# Mutating a minibinder against a Shewanella YhcH/YjgK/YiaL family protein

The target is a YhcH/YjgK/YiaL family protein from Shewanella.

Target sequence: MILDSLANRHLYSNLHPRLKLALEFVATTDFSQLAKGVHKVDGDKLLAIINEYETKPQDQEMFEVHRRYADVQYVISGHEEFGYLPFHGQDADIAYDSERDFAKFDYEKHQHQAGFMPLNPGVFAIFFPGDMHMAATLDTPVAVRKVVMKVQLED

Starting minibinder: MTLEDVAIYAAQIAILYANFGDSDAERAILSDAEDALDAIEELGYDVDDVTEEDLAEYAKRPVVLPDGSIGVASESVDLEEALELLREYERLRQ

The two are predicted to dock like this:
Amino acid sequence: MILDSLANRHLYSNLHPRLKLALEFVATTDFSQLAKGVHKVDGDKLLAIINEYETKPQDQEMFEVHRRYADVQYVISGHEEFGYLPFHGQDADIAYDSERDFAKFDYEKHQHQAGFMPLNPGVFAIFFPGDMHMAATLDTPVAVRKVVMKVQLED
Amino acid sequence: MTLEDVAIYAAQIAILYANFGDSDAERAILSDAEDALDAIEELGYDVDDVTEEDLAEYAKRPVVLPDGSIGVASESVDLEEALELLREYERLRQ
């Protein structure tokens, strides 16, 4: 997992060519010109999901992992928290779906091993395959507009 | 709202559902499904009567244009699962 200022994005450019493209897309796009929904940036290998929602308390969300795609998450407006813990083979409550690239884990079982941190405009988070994470949380509902870049790391 | 709008939402659902099942994708799918169903109702249709053939001319892959807007690529998108999801969502919200 990476959490850093968007201004520092160049420190991560050599991790993967599509992560470089994702970070530059986040840094240079005028999001006021994009509608909600999914946008293909480089076919199915790099997509932008523009989401609009209200945050929910942590206990109403699940932890999740991906195996094919990394996430780059950036809050355009509003603010939220995300949870993180390392994945090391914990039993999933919703088994991995290889077609849709997810597994899910109950909050109650994993909350004490997780760290929760703010995600505010100006910073980005990267969740790699093997990062158990939960996003879009706050105890008080907050309206959020967020971009999630889906970055395929394998060809 | 037009059939082109319905086709754009359905194409986005198809792309999201084919690749992702995480919470971010679910939020996007539900949002597009609400908008698609609202558009279908506004046009005077029942979702059960909307077919992939009705949308085929409009149902191309969305792309980001140089100005940041959503365009439609020339490639076709398979809408069968997206339409099934729309029908299921309509039943649940009734």

All structures and binding outcomes here are computed predictions, with no affinity measurements behind them.

## Trial 1: p.Tyr17Phe and p.Arg27Lys

Binder Tyr17, in helix 1, hydrogen-bonds to and rests against target Arg100. Arg27, in helix 2, lies against target Tyr53 and forms a salt bridge with Glu61.

Predicted binding is greatly reduced, so the starting design remains the parent sequence. The variant cannot be placed reliably. Both mutations are conservative, but losing either the tyrosine hydroxyl or arginine's broad, flat charged group may matter.

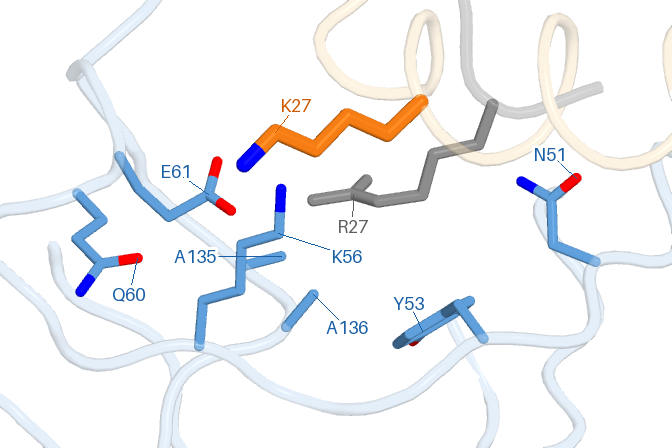
The p.Arg27Lys site, overlaid on the parent pose near target Tyr53 and Glu61, with the old side chain gray, the new one orange and target residues blue. Only one of the repeated predictions is pictured each time, with dashes for its possible hydrogen bonds; a bond that most other predictions lack is treated as absent in the text.

## Trial 2: p.Ala28Leu and p.Gly68Tyr

Binder Ala28, in helix 2, grazes target Ile49 and Asn51, while Gly68, in strand 2, just reaches target Leu34.

The pair sharply reduces predicted binding and is dropped. No dependable pose emerges. Both residues grow, perhaps beyond the space available: sparse contact need not mean an empty pocket.

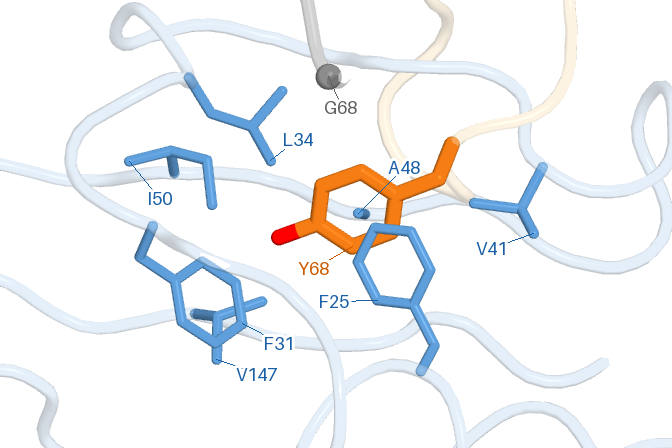
The p.Gly68Tyr site, overlaid on the parent pose near target Phe25, Phe31 and Leu34.

## Trial 3: p.Phe20Ile and p.Glu81Asp

Binder Phe20, in the loop after helix 1, nestles against target Leu47, Tyr69 and Lys150. Glu81, in helix 4, only brushes target Arg100.

Predicted binding is much reduced, and the parent sequence stays. The binding mode becomes uncertain. Isoleucine is hydrophobic but lacks a flat ring, a plausible cause, though the shorter acid at 81 could contribute.

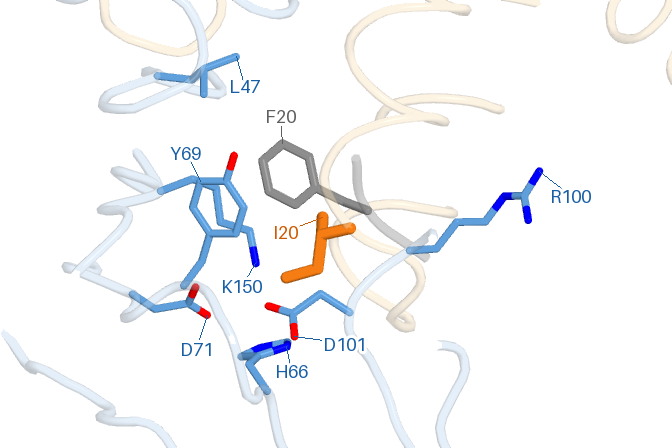
The p.Phe20Ile site, overlaid on the parent pose near target Leu47, Tyr69 and Lys150.

## Trial 4: p.Asp22Tyr and p.Arg27His

Binder Asp22, in the same loop, touches target His66 and pairs with Lys150, despite the nearby acids Glu64 and Asp71. Binder Arg27 contacts target Tyr53 and Glu61.

With predicted binding greatly reduced, neither mutation is kept. The pose is unreliable. Tyrosine is uncharged and histidine mostly so, which probably sacrifices the salt bridges at both sites.

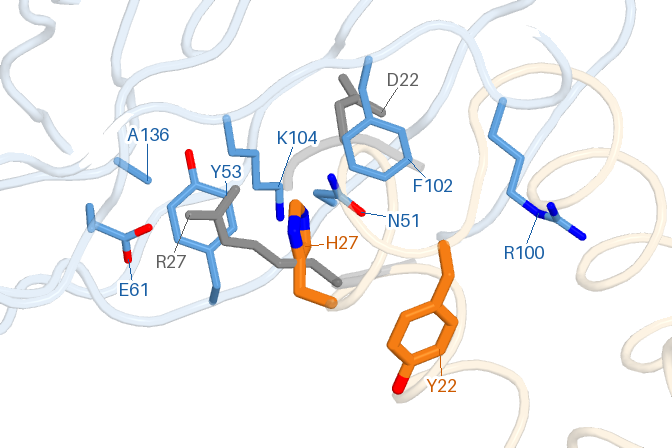
The p.Asp22Tyr and p.Arg27His sites, overlaid on the parent pose with target Tyr53, Glu61 and Phe102.

## Trial 5: p.Phe20Arg and p.Asp22Ser

Both binder residues meet target Lys150, Phe20 through packing and Asp22 through opposite charge.

Predicted binding is heavily reduced, and the variant is discarded. It finds no convincing placement. Removing an acid and adding a base near that lysine may turn attraction into repulsion.

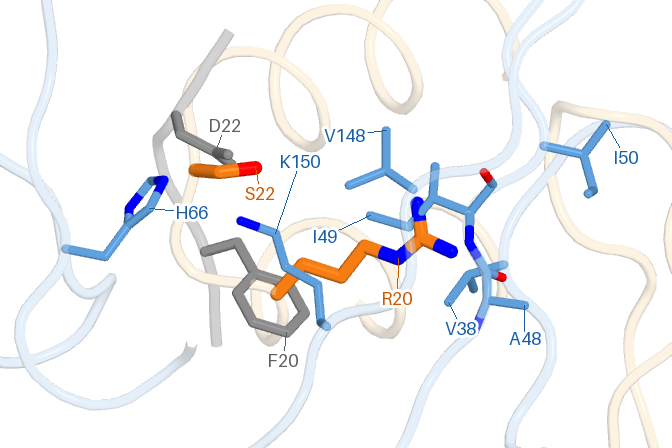
The p.Phe20Arg and p.Asp22Ser sites, overlaid on the parent pose near target Ile49, His66 and Lys150.

## Trial 6: p.Tyr17Trp and p.Pro62Glu

Binder Tyr17 engages target Arg100 through packing and hydrogen bonds. Pro62, in strand 1, skims target Val38 and Lys40.

Predicted binding is improved, and this variant becomes the parent sequence. Trp17 keeps the packing and its backbone hydrogen bond to Arg100, but not tyrosine's side-chain bond. Glu62 has no steady partner, while binder Asp32 gains a salt bridge to target Lys36. The larger ring may suit arginine's flat cationic group, although the mutations' effects cannot be separated.

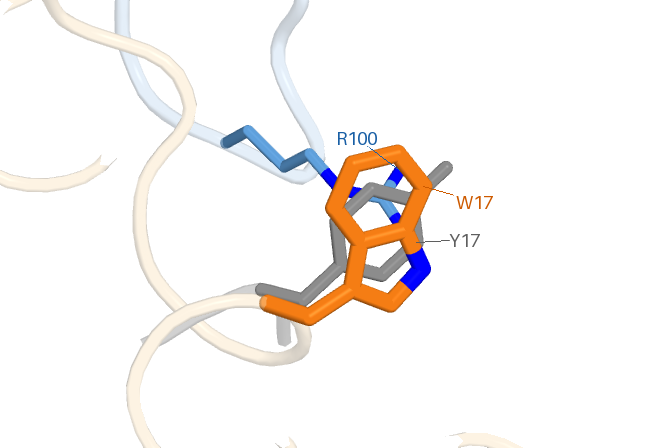
The p.Tyr17Trp site beside target Arg100.

## Trial 7: p.Ile15Thr and p.Asp22Ser

Binder Ile15, in helix 1, leans on target Val38 and Lys40. Asp22 now hydrogen-bonds to target His66 as well as pairing with Lys150.

Here predicted binding is reduced, so the parent sequence stands. Thr15 retains only Val38, Ser22 keeps just glancing contacts, and the bridge from binder Asp32 to target Lys36 disappears. These losses apparently outweigh any relief from repulsion by target Glu64 and Asp71.

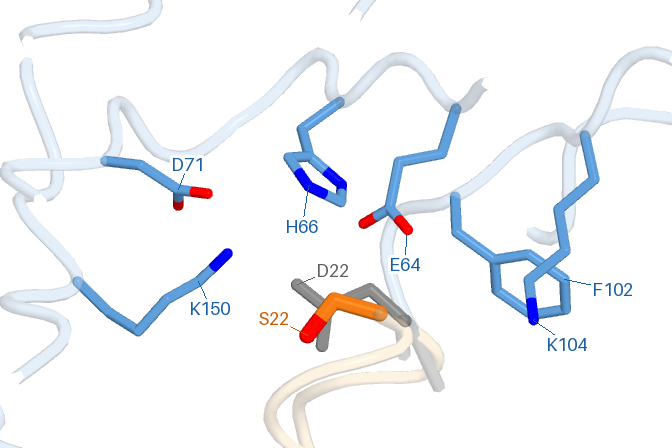
The p.Asp22Ser site near target Glu64, His66, Asp71 and Lys150.

## Trial 8: p.Phe20Met and p.Asp32Glu

Binder Phe20 sits against target Leu47, Tyr69 and Lys150, and Asp32, in helix 2, pairs with target Lys36.

Predicted binding is sharply reduced, and both mutations are left behind. No trustworthy pose results. Glutamate preserves the charge at 32, so suspicion falls more on flexible methionine replacing a rigid ring.

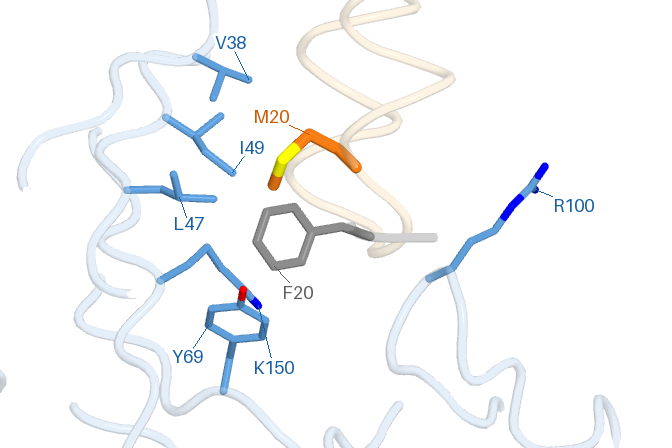
The p.Phe20Met site near target Leu47, Tyr69 and Lys150.

## Trial 9: p.Leu16His and p.Phe20Gly

Binder Leu16, in helix 1, covers target Val38 and Ile49, close to where Phe20 meets target Leu47 and Tyr69.

The result is greatly reduced predicted binding, and the parent sequence is retained. Placement is uncertain. A polar histidine and a missing side chain probably leave this hydrophobic patch poorly covered.

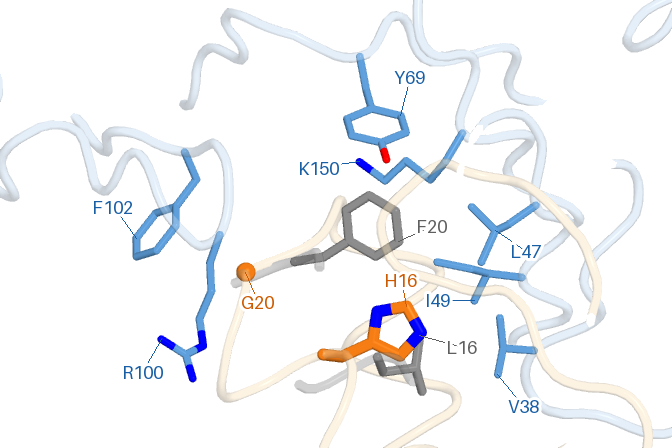
The p.Leu16His and p.Phe20Gly sites, overlaid on the parent pose near target Val38, Leu47, Ile49 and Tyr69.

## Trial 10: p.Asn19Trp and p.Phe20Glu

Binder Asn19, at the end of helix 1, lightly touches target residues including Asp44, Arg68 and Arg100. Phe20 contacts target Leu47, Tyr69 and Lys150.

Predicted binding is much reduced, and the pair is rejected. The complex has no well-defined arrangement. Glutamate could in principle pair with Lys150, but may be costly to bury beside Leu47. Tryptophan might also crowd its neighbors.

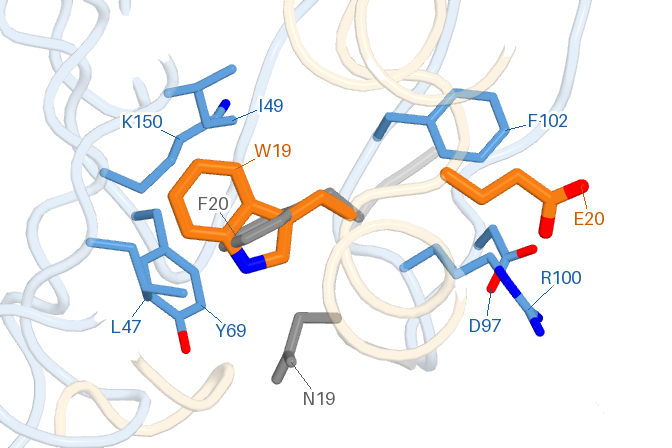
The p.Asn19Trp and p.Phe20Glu sites, overlaid on the parent pose near target Leu47, Tyr69 and Lys150.

## Trial 11: p.Leu16Glu and p.Gly21Glu

Binder Leu16 rests on target Val38 and Ile49. Gly21, in the loop, makes a backbone-to-backbone hydrogen bond with target Arg100.

These mutations strongly reduce predicted binding and are not carried forward. The pose is unresolved. A charge fits poorly against nonpolar residues, and a side chain at 21 may disturb a turn that relies on glycine.

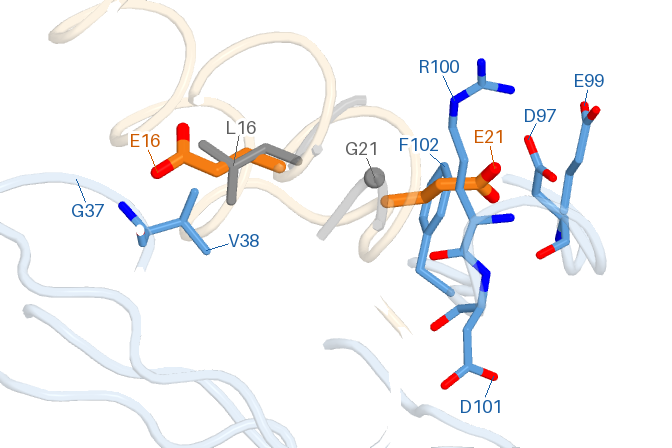
The p.Leu16Glu and p.Gly21Glu sites, overlaid on the parent pose near target Val38 and Arg100.

## Trial 12: p.Phe20Gln and p.Pro66Val

Binder Phe20 lies against target Leu47, Tyr69 and Lys150. Pro66, in the loop between the strands, grazes target Phe25 and Thr28.

Predicted binding is greatly reduced, leaving the parent sequence in place. No reliable complex forms in the model. Glutamine likely cannot replace the ring's nonpolar surface, though losing proline may also alter its loop.

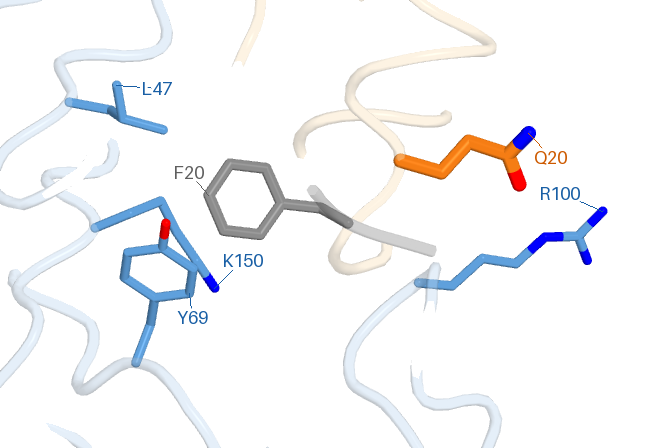
The p.Phe20Gln site near target Leu47, Tyr69 and Lys150.

## Trial 13: p.Arg61Ile and p.Pro66Leu

In the parent sequence, Arg61 of strand 1 only brushes target His39, and Pro66 sits loosely by target Phe25 and Thr28.

Predicted binding is improved, making this the new parent sequence. Ile61 settles against target Lys40, while Leu66 has no persistent contact. Binder Glu62 now hydrogen-bonds to target His39, and Glu62 and Val64 both form backbone hydrogen bonds with the Lys40 backbone. Binder Ile15 loses its packing against target Val38 and Lys40, and Phe20 loses target Leu47.

Isoleucine favors strands and removes a positive charge near Lys40, which may help the binder's strand pair with the target's. Leu66 could also contribute by reshaping the adjoining loop.

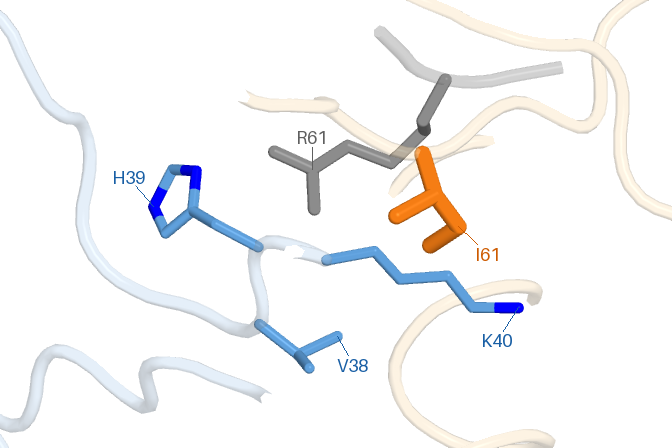
The p.Arg61Ile site beside target Val38, His39 and Lys40.

## Trial 14: p.Phe20Arg and p.Gly21Ile

Binder Phe20 now lies against target Tyr69 and Lys150, and both it and Gly21 hydrogen-bond through their backbones to target Arg100.

Predicted binding is severely reduced, so the parent sequence is kept. The variant lacks a credible pose. Arginine may repel Lys150, and branched isoleucine may strain the loop.

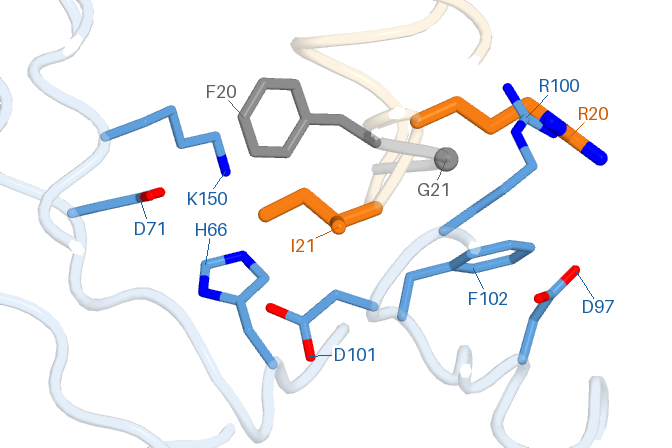
The p.Phe20Arg and p.Gly21Ile sites, overlaid on the parent pose near target Arg100, Phe102 and Lys150.

## Trial 15: p.Asn19Arg and p.Asp24Ser

Binder Asn19 skims target Arg68 and the Glu99 to Asp101 loop. Asp24, in helix 2, hydrogen-bonds to target Asn51 and Gln73, pairs with Lys146 and touches Val148, but lies near the acids Glu64 and Asp71.

Predicted binding is essentially unchanged, and the parent sequence stays. Arg19 forms a salt bridge with target Asp44 but approaches the like-charged Lys40. Ser24 keeps Asn51 and Val148, shedding both the acidic repulsion and the bonds to Gln73 and Lys146.

Elsewhere, binder Ile15 regains target Lys40 and Phe20 regains Leu47. Target Asn51 gains packing from binder Arg27 but loses a backbone hydrogen bond from Ala28. Gains and losses plausibly cancel.

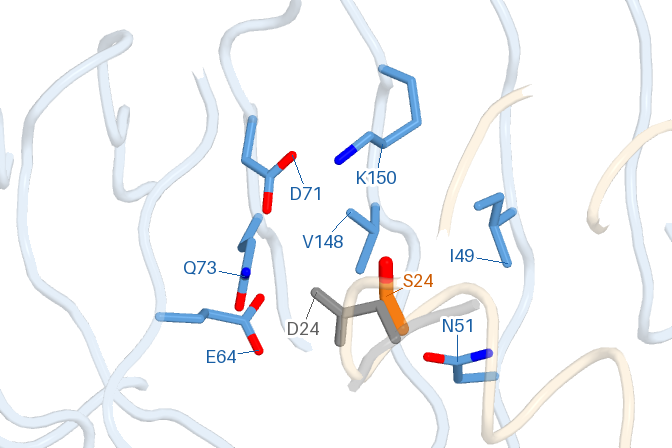
The p.Asp24Ser site near target Asn51, Glu64, Asp71, Gln73 and Val148.

## The resulting design

The best design comes from trial 13 and carries p.Tyr17Trp, p.Arg61Ile, p.Pro62Glu and p.Pro66Leu. Its predicted binding is improved over the start, with a confidently modelled interface.

Final sequence: MTLEDVAIYAAQIAILWANFGDSDAERAILSDAEDALDAIEELGYDVDDVTEEDLAEYAKIEVVLLDGSIGVASESVDLEEALELLREYERLRQ

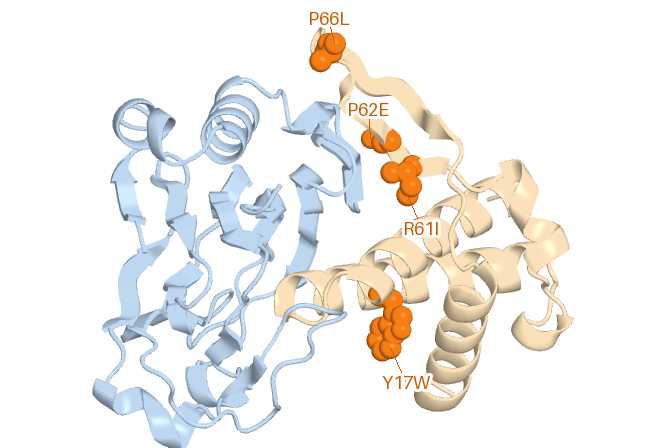
The whole final complex, with the target pale blue, the binder pale orange and side chains that differ from the start as orange spheres.

## What this target wants from a binder

Because mutations came in pairs, individual preferences are inferences. The predictions favor nonpolar Leu16 over target Val38 and Ile49, tryptophan at 17 against target Arg100, and Phe20 against target Tyr69 and Lys150. Every variant replacing Phe20 fares far worse, whether the substitute is nonpolar, polar or charged.

They also favor keeping Gly21 for its backbone bond to target Arg100, Asp22 for target His66 and Lys150, and Arg27 for target Tyr53 and Glu61. Binder acids at 26, 32, 35 and 75 complement target lysines, although Asp24 can give way to serine when Arg19 accompanies it. Along strand 1, the favored arrangement has nonpolar Ile61 against target Lys40, with Glu62 and Val64 bonding to that lysine's backbone.

The predictions argue against polar residues at 16, losing the ring at 20, adding a side chain at 21, removing the charge at 22, shortening 27, and enlarging 28 and 68 together.